Substitutions in a minibinder against an archaeal 6-pyruvoyl tetrahydropterin synthase family protein

The binder covers a largely helical surface, bordered by strands and loops, on a 6-pyruvoyl tetrahydropterin synthase family protein from a Euryarchaeota archaeon. Nothing is measured in the laboratory: all structures and outcomes are computed.

Target sequence: MQMELDGWRLRLIFSAAHVMIGHAKCGRLHGHDYAISVRLEGEPGPDGVIMDFGLIKDIVRGITEELDHKFLVGVNNENVSIKGDVVSVRSGESMYQIPIRDCATLEIEQTTAEEISKWFSKRLRDQLSRFENIESLSVKVEEGVGQGIWHSVDL

Starting binder sequence: GRARVEPLTEEDERDFLTIVRGYVVRRLGRGNRLSPEVIAFVRERYEEARRRAAAANPGAPPPRYMSPELVYAVLEAAVDEWLARQ

Computed backbone of the complex, before any changes:
């Protein structure tokens, strides 16, 4: 049995800026409105539900708040360094230096929809791991309406 | 004192703060009313609730794990108190 949260309709959204290191146009500083949709697969628990809708929405919203109004940075990228309170990102000929308080630092290499969806899925998996009736989850990351990448993990 | 409770693990703290941020955004919206100060206030009220539960049942170990029901009861009361002080 599956439950679904539609990111745009539920306003599970965030706005963020990034650079796609090594890309032509997307290697320039730019931003998106992102939406997070979630699917949980499992069986109803003793209370008759897979998971409380209010709780899962607050969890997803709590994670999107960590990313909202931030410069997204993949700290596993060799072109990214952190020194003191400054995050430095080299993209082609440009060097971006952003205060760390304005950054969301993710343990990924590129801030692609693919890697963000994987990151988000792992973050949800870790928080939801105590719910034994949930077998798997999927997260879709959209960079604007209709352009989404799904990633799925088992629990 | 005897009412002391074990600190939350780093994982429990992260999971708690994730729910708190989501709830606070739902109640107060994004903008000037969402601040580190309200998050810290709500966290402090939760720790007080844990200490009170321990004091009320000194012969039983205090709950370390946060049920959603307990979390939301504390969050609602804490945010209402915060708003009343504004």
């Amino acid at each position: 049995m599956q439950m679904e949260l539609d990111g745009w309709r539920l306003r599970l959204i965030f706005s963020a800026a990034h650079v796609m290191i090594g890309h032509a146009k997307c290697g320039r500083l730019h931003g998106h409105d992102y939406a997070i949709s979630v699917r949980l697969e499992g069986e109803p628990g003793p209370d008759g539900v897979i998971m409380d809708f209010g709780l899962i929405k607050d969890i997803v919203r709590g994670i999107t708040e960590e990313l909202d109004h931030k410069f997204l940075v993949g700290v596993n990228n060799e072109n990214v360094s952190i020194k003191g309170d400054v995050v430095s990102v080299r993209s082609g000929e440009s060097m971006y230096q952003i205060p760390i308080r304005d950054c969301a630092t993710l343990e990924i290499e590129q801030t692609t929809a693919e890697e963000i969806s994987k990151w988000f899925s792992k973050r949800l998996r870790d928080q939801l791991s105590r719910f034994e009736n949930i077998e798997s989850l999927s997260v879709k990351v959209e960079e604007g309406v209709g352009q989404g990448i799904w990633h799925s993990v088992d629990l | 004192g005897r009412a002391r409770v074990e600190p939350l693990t780093e994982e429990d703290e992260r999971d708690f703060l994730t729910i708190v941020r989501g709830y606070v955004v739902r109640r107060l919206g994004r903008g000037n009313r969402l601040s580190p100060e309200v998050i810290a206030f709500v966290r402090e009220r939760y720790e007080e609730a844990r200490r009170r539960a321990a004091a009320a049942n000194p012969g039983a170990p205090p709950p370390r794990y946060m049920s959603p029901e307990l979390v939301y009861a504390v969050l609602e009361a804490a945010v209402d108190e915060w708003l009343a002080r504004q």

The 86-residue minibinder meets the target through its first helix, the following loop and its third helix. Each mutant is compared with the parent sequence, the best design so far. Residues belong to the binder unless assigned to the target.

The predicted effect of aspartate 15 to phenylalanine with isoleucine 19 to leucine, both in the first helix, is that binding gets neither stronger nor weaker, so the parent stays. Phe15 trades a backbone hydrogen bond to target Gln127 for broader packing against target Ile59, Gln127, Arg130 and Phe131. Leu19 still rests on target Leu55. Packing lost at Val25 and Tyr65 may offset any gain.

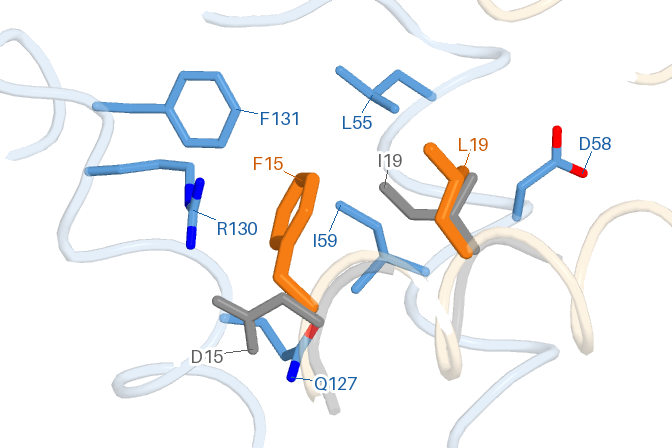
Aspartate 15 to phenylalanine and isoleucine 19 to leucine near target Leu55, Ile59, Arg130 and Phe131, with old side chains gray, new ones orange and target residues blue. The close-ups each come from a single predicted structure, whose polar contacts are dashed; the text counts only contacts that most of the models share.

The first helix is changed by arginine 14 to histidine, glycine 22 to valine and arginine 26 to glutamate. The prediction is severe impairment, with no reliable binding arrangement. In the parent, Arg14 lies against target Arg123, Gly22 skims target Asp58, Arg61 and Gly62, and Arg26 forms a salt bridge with target Asp58. Valine may crowd this close approach, and glutamate would face a like charge.

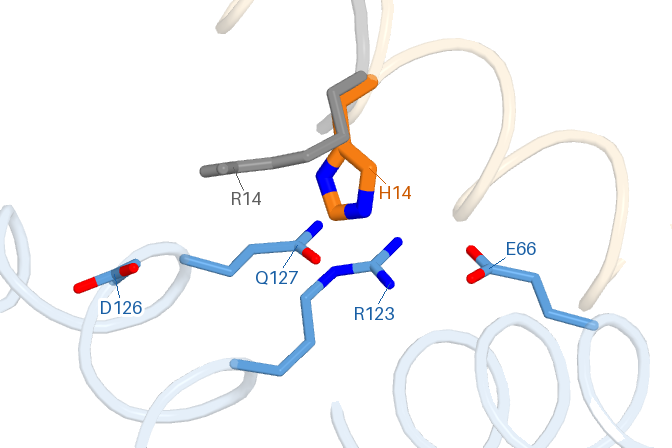
Arginine 14 to histidine, overlaid on the parent's pose, near target Arg123 and Gln127.

If aspartate 12 to glutamate, glycine 22 to serine and valine 25 to methionine are introduced into the first helix, binding is expected to weaken sharply. The complex cannot be placed with confidence. Asp12 has no lasting target contact, whereas Val25 sits against target Arg61 and Glu65, so added bulk at 22 or 25 is the more plausible cause.

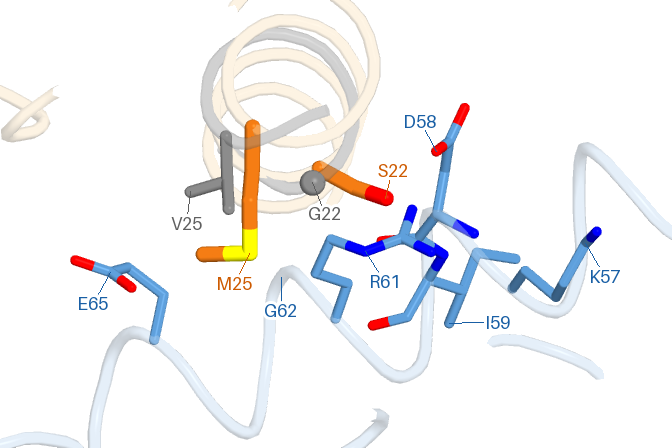
Glycine 22 to serine and valine 25 to methionine, overlaid on the parent's pose, near target Asp58, Arg61, Gly62 and Glu65.

In the model, arginine 26 to histidine with proline 68 to methionine seems highly unfavorable to binding. No dependable pose emerges. Histidine, shorter and mostly neutral, is unlikely to keep the salt bridge to target Asp58. Methionine may also fit poorly where the third helix's Pro68 meets target Leu55.

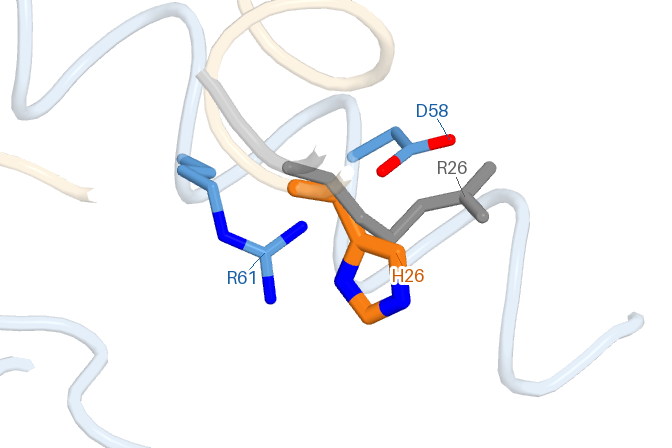
Arginine 26 to histidine, overlaid on the parent's pose, near target Asp58 and Arg61.

The predicted effect of aspartate 15 to phenylalanine with proline 63 to glycine is stronger binding. The ring lies against target Gln127, Arg130 and Phe131, whose aliphatic and aromatic surfaces plausibly suit it better than a carboxylate. Glu11 and Gly31 gain hydrogen bonds to target Ser129 and Glu65, respectively, while Arg14 leaves the like-charged target Arg123. Loop position 63 has no persistent contact before or after, but Phe15 brought no gain alongside Leu19, so it cannot take sole credit. This mutant becomes the parent sequence.

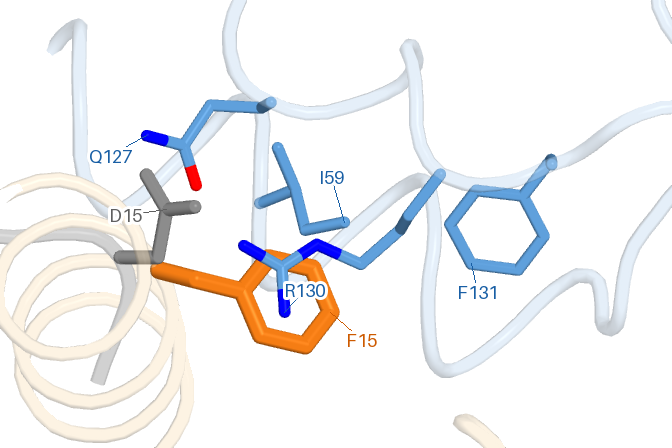
Aspartate 15 to phenylalanine near target Gln127, Arg130 and Phe131.

The binder is changed by glycine 22, arginine 26 and arginine 30, each to tyrosine. What follows in the model is severe impairment, and the pose becomes uncertain. The substitutions put a large ring at the close approach of Gly22 and remove the cations that pair with target Asp58 and, from the loop at Arg30, target Asp68.

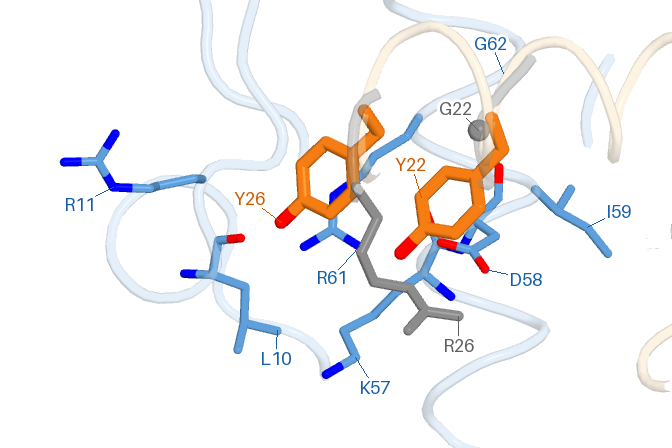
Glycine 22 and arginine 26 to tyrosine, overlaid on the parent's pose, near target Asp58, Arg61 and Gly62.

If valine 25 to serine and asparagine 32 to glycine are introduced, binding is predicted to weaken. Ser25 hydrogen bonds to target Glu65 but gives up valine's packing on target Arg61. Gly32 loses a marginal loop contact with target Glu65, and Pro68 and Tyr72 lose some packing. The new hydrogen bond may not repay the cost of shedding water from a hydroxyl.

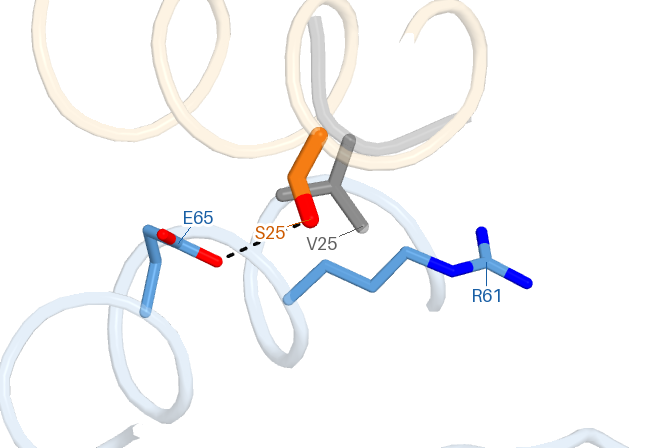
Valine 25 to serine near target Arg61 and Glu65.

It seems from the prediction that phenylalanine 15 to tyrosine with glycine 31 to phenylalanine is unfavorable to binding. Tyr15 keeps target Gln127 and Arg130 but loses target Phe131. Phe31 retains the backbone hydrogen bond to target Glu65 and reaches target His69, yet replacing glycine may strain the loop, where Arg30 stops packing against target Asp68.

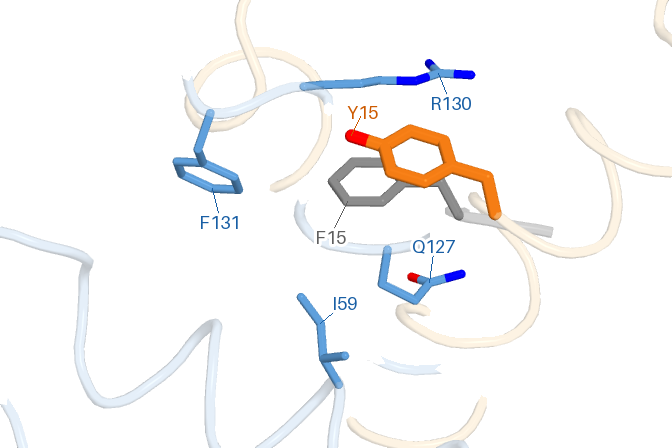
Phenylalanine 15 to tyrosine near target Gln127, Arg130 and Phe131.

The effect of arginine 30 to leucine with glutamate 76 to aspartate is predicted to be much weaker binding. Arg30 lies against target Ile13 and forms a salt bridge with target Asp68, whereas leucine only grazes target Glu65 and Asp68 and offers these acids no polar partner. The Gly31 hydrogen bond also disappears. In the third helix, Asp76 avoids the glutamate's close approach to target Asp58, without rescuing the mutant.

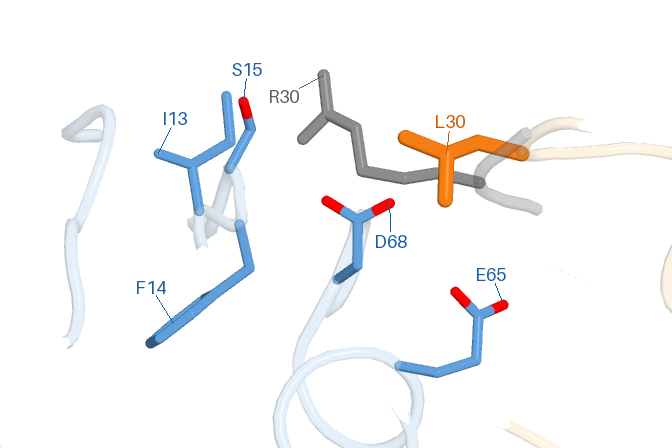
Arginine 30 to leucine near target Ile13, Glu65 and Asp68.

The binder is changed by threonine 18 to histidine and arginine 30 to histidine. The computed result is severe impairment, with no trustworthy pose. Thr18 nestles from the first helix against target Ile59, Gly62 and Gln127, where a ring may not fit. His30 would probably also forfeit the salt bridge to target Asp68.

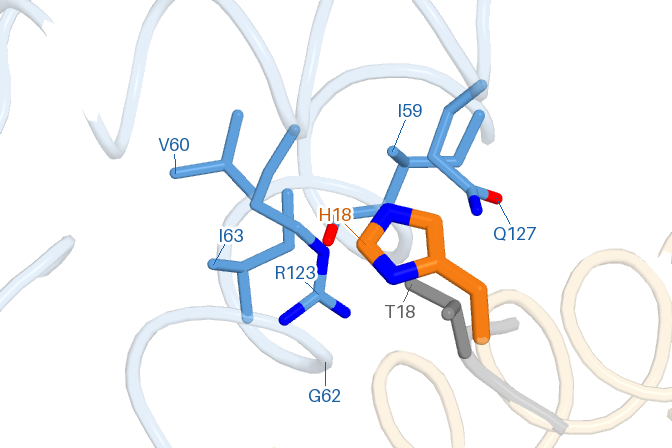
Threonine 18 to histidine, overlaid on the parent's pose, near target Ile59, Gly62 and Gln127.

If glutamate 11 to lysine, arginine 26 to glutamine and arginine 30 to threonine are introduced, binding is expected to weaken greatly. Lys11, in the first helix, keeps the hydrogen bond to target Ser129 and meets target Asp126. Gln26 rests on target Arg61, and Thr30 scarcely reaches target Asp68. Losing the salt bridges to target Asp58 and Asp68 probably outweighs a new one between Arg14 and target Asp126.

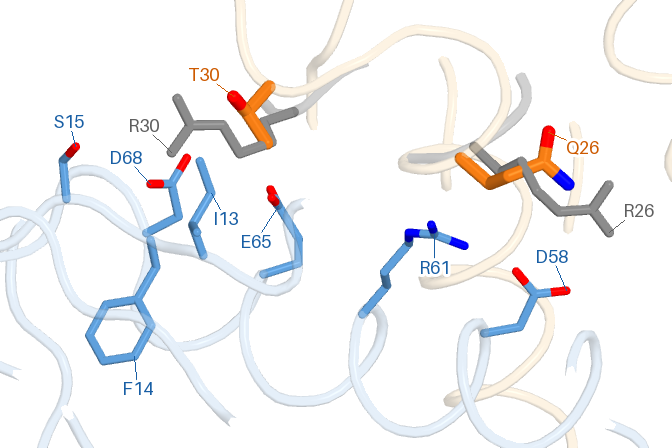
Arginine 30 to threonine and arginine 26 to glutamine near target Asp58, Arg61 and Asp68.

Arginine 14 to alanine with phenylalanine 15 to methionine appears unfavorable to predicted binding. Position 14 only brushes target Gln127 either way. Met15 makes a backbone hydrogen bond to target Gln127 and still meets target Arg130, but loses target Phe131, suggesting that a flexible chain covers this patch less well than a ring.

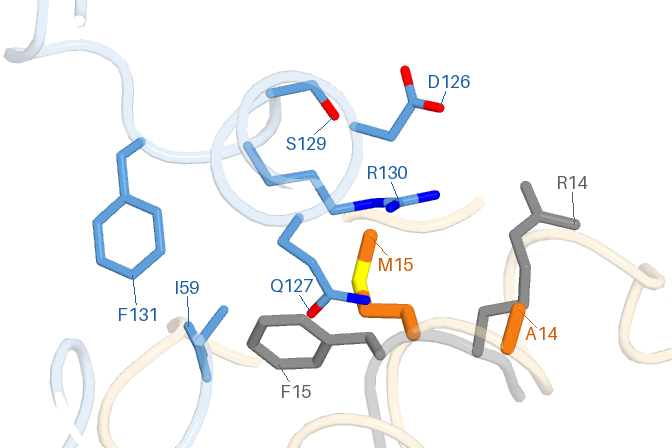
Phenylalanine 15 to methionine and arginine 14 to alanine near target Gln127, Arg130 and Phe131.

The effect of asparagine 32 to isoleucine, arginine 33 to alanine and leucine 34 to histidine is computed to be far weaker binding. These loop positions have little target contact in the parent, and His34 adds hydrogen bonds to target Glu65 and Asp68. However, Gly31 loses its hydrogen bond, and Val25 and Pro68 lose packing. The new contacts do not explain the result; a disturbed loop shape might.

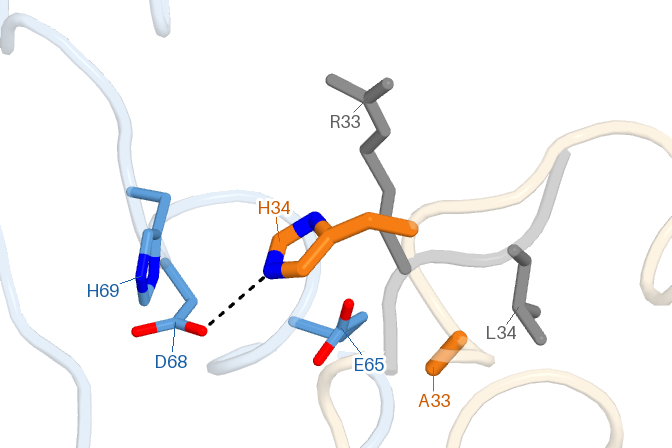
Leucine 34 to histidine and arginine 33 to alanine near target Glu65 and Asp68, with the parent overlaid on the new pose.

The binder is changed by glutamate 11 to lysine and arginine 30 to lysine. No net effect on binding is predicted, and the parent stays. Lys30 preserves the salt bridge to target Asp68 and exchanges packing on target Ile13 for a hydrogen bond to its backbone. Lys11 behaves as before, which suggests that the earlier loss in its company arose from Gln26 or Thr30.

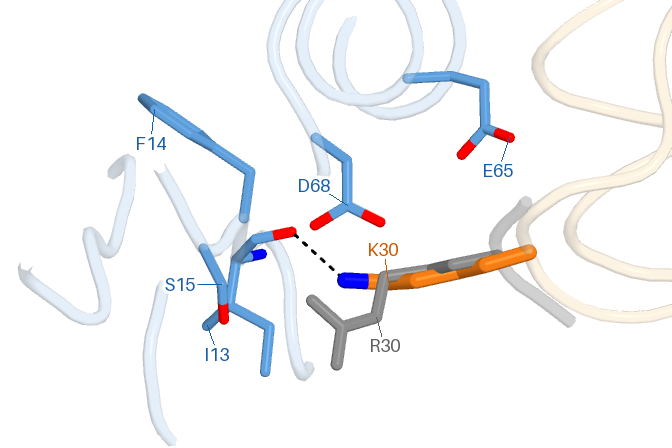
Arginine 30 to lysine near target Ile13 and Asp68.

If threonine 18 to serine and tyrosine 23 to tryptophan are introduced into the first helix, modelled binding weakens sharply. No convincing pose remains. Serine lacks the methyl group that may help Thr18 fit against target Ile59 and Gly62, while tryptophan enlarges a residue at the edge of target Asp58. Either could be responsible.

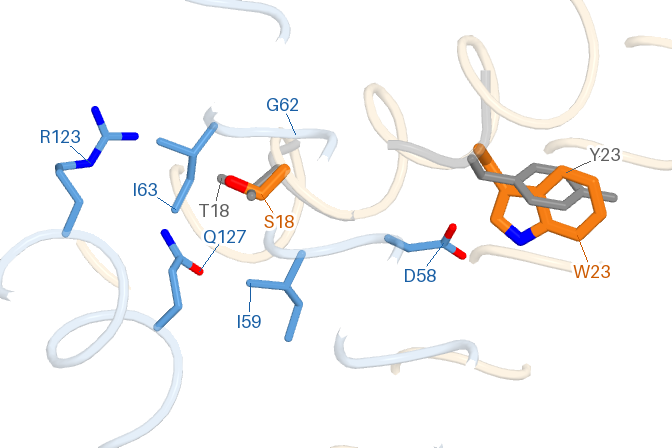
Threonine 18 to serine and tyrosine 23 to tryptophan near target Asp58, Ile59, Gly62 and Gln127.

In the model, valine 25 to alanine, alanine 73 to arginine and glutamate 76 to methionine together seem favorable to binding. Ala25 stays against target Glu65 and releases target Arg61, which Arg26 now packs against. Glu11 gains a backbone hydrogen bond to target Arg130. Neither Arg73 nor Met76 keeps a target contact, but replacing Glu76 removes a negative charge near target Asp58. A closer fit and less repulsion may both contribute. This mutant becomes the parent sequence.

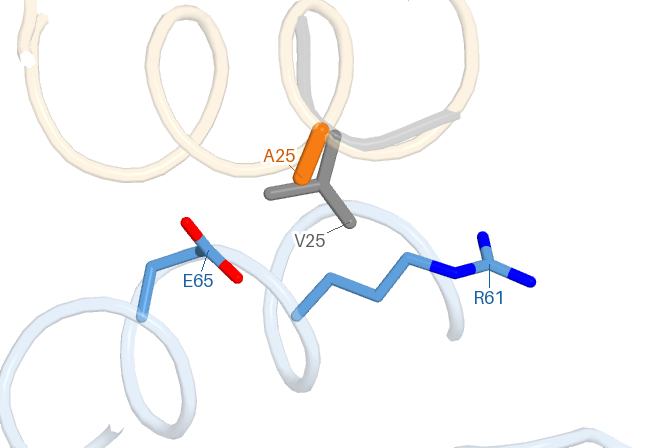
Valine 25 to alanine near target Arg61 and Glu65.

The expected effect of aspartate 12 to glutamate with proline 68 to alanine is little change in binding, so neither is kept. Glu12 loses the salt bridge that Asp12 now makes with target Arg130, and Ala68 retains target Phe131 but not target Arg130. A new salt bridge between Arg14 and target Asp126 may compensate.

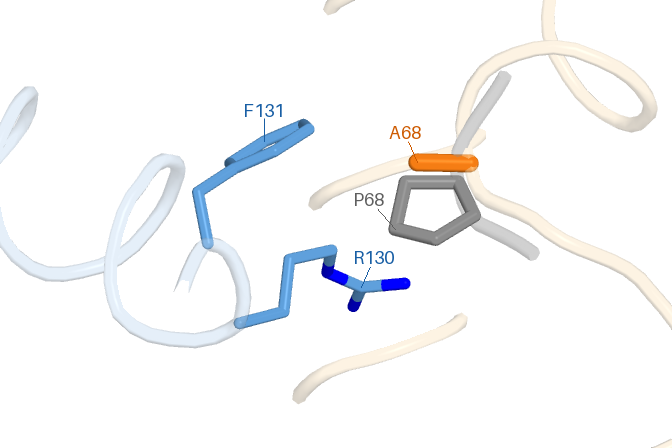
Proline 68 to alanine near target Arg130 and Phe131.

The binder is changed by phenylalanine 15 to tyrosine, arginine 30 to serine and glutamate 69 to aspartate. The prediction is no net effect, and the parent is retained. Here Tyr15 keeps target Arg130 and Phe131 and adds target Gln127. Ser30 replaces the salt bridge with hydrogen bonds to target Glu65 and Asp68, so a positive charge appears dispensable in this setting. In the third helix, position 69 goes from grazing target Phe131 to approaching the like-charged target Asp52.

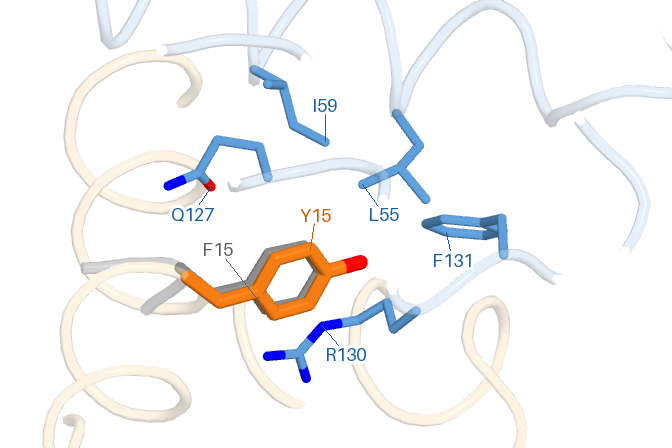
Phenylalanine 15 to tyrosine near target Gln127, Arg130 and Phe131.

The best design carries Phe15, Ala25, Gly63, Arg73 and Met76. Its interface is modelled with confidence, and its predicted binding is far better than that of the starting binder.

Final binder sequence: GRARVEPLTEEDERFFLTIVRGYVARRLGRGNRLSPEVIAFVRERYEEARRRAAAANPGAPPGRYMSPELVYRVLMAAVDEWLARQ

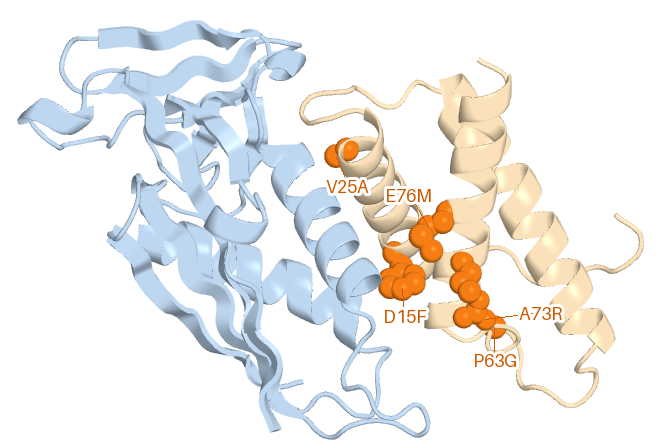
The whole final complex, with the target pale blue, the binder pale orange and side chains that differ from the start as orange spheres.

The predictions favor an aromatic ring at position 15 that reaches target Arg130 and Phe131, with proline or alanine at 68 beside it. Along the target helix they favor Thr18 against target Ile59 and Gly62, glycine at 22, a small nonpolar residue at 25, and Arg26 paired with target Asp58. Position 30 appears to need a polar link to target Asp68, supplied by arginine, lysine or, in one setting, serine. Ile19 on target Leu55, Arg21 paired with target Glu66, and Tyr72 against target Gly54, Leu55 and Asp58 complete the interface, although the latter two are never varied.

The predictions disfavor added bulk at 18, 22 and 25, loss of Arg26, leucine, threonine or a ring at 30, and remodelling of the loop from 31 to 34. Because every mutant combines substitutions, each of these preferences remains an inference.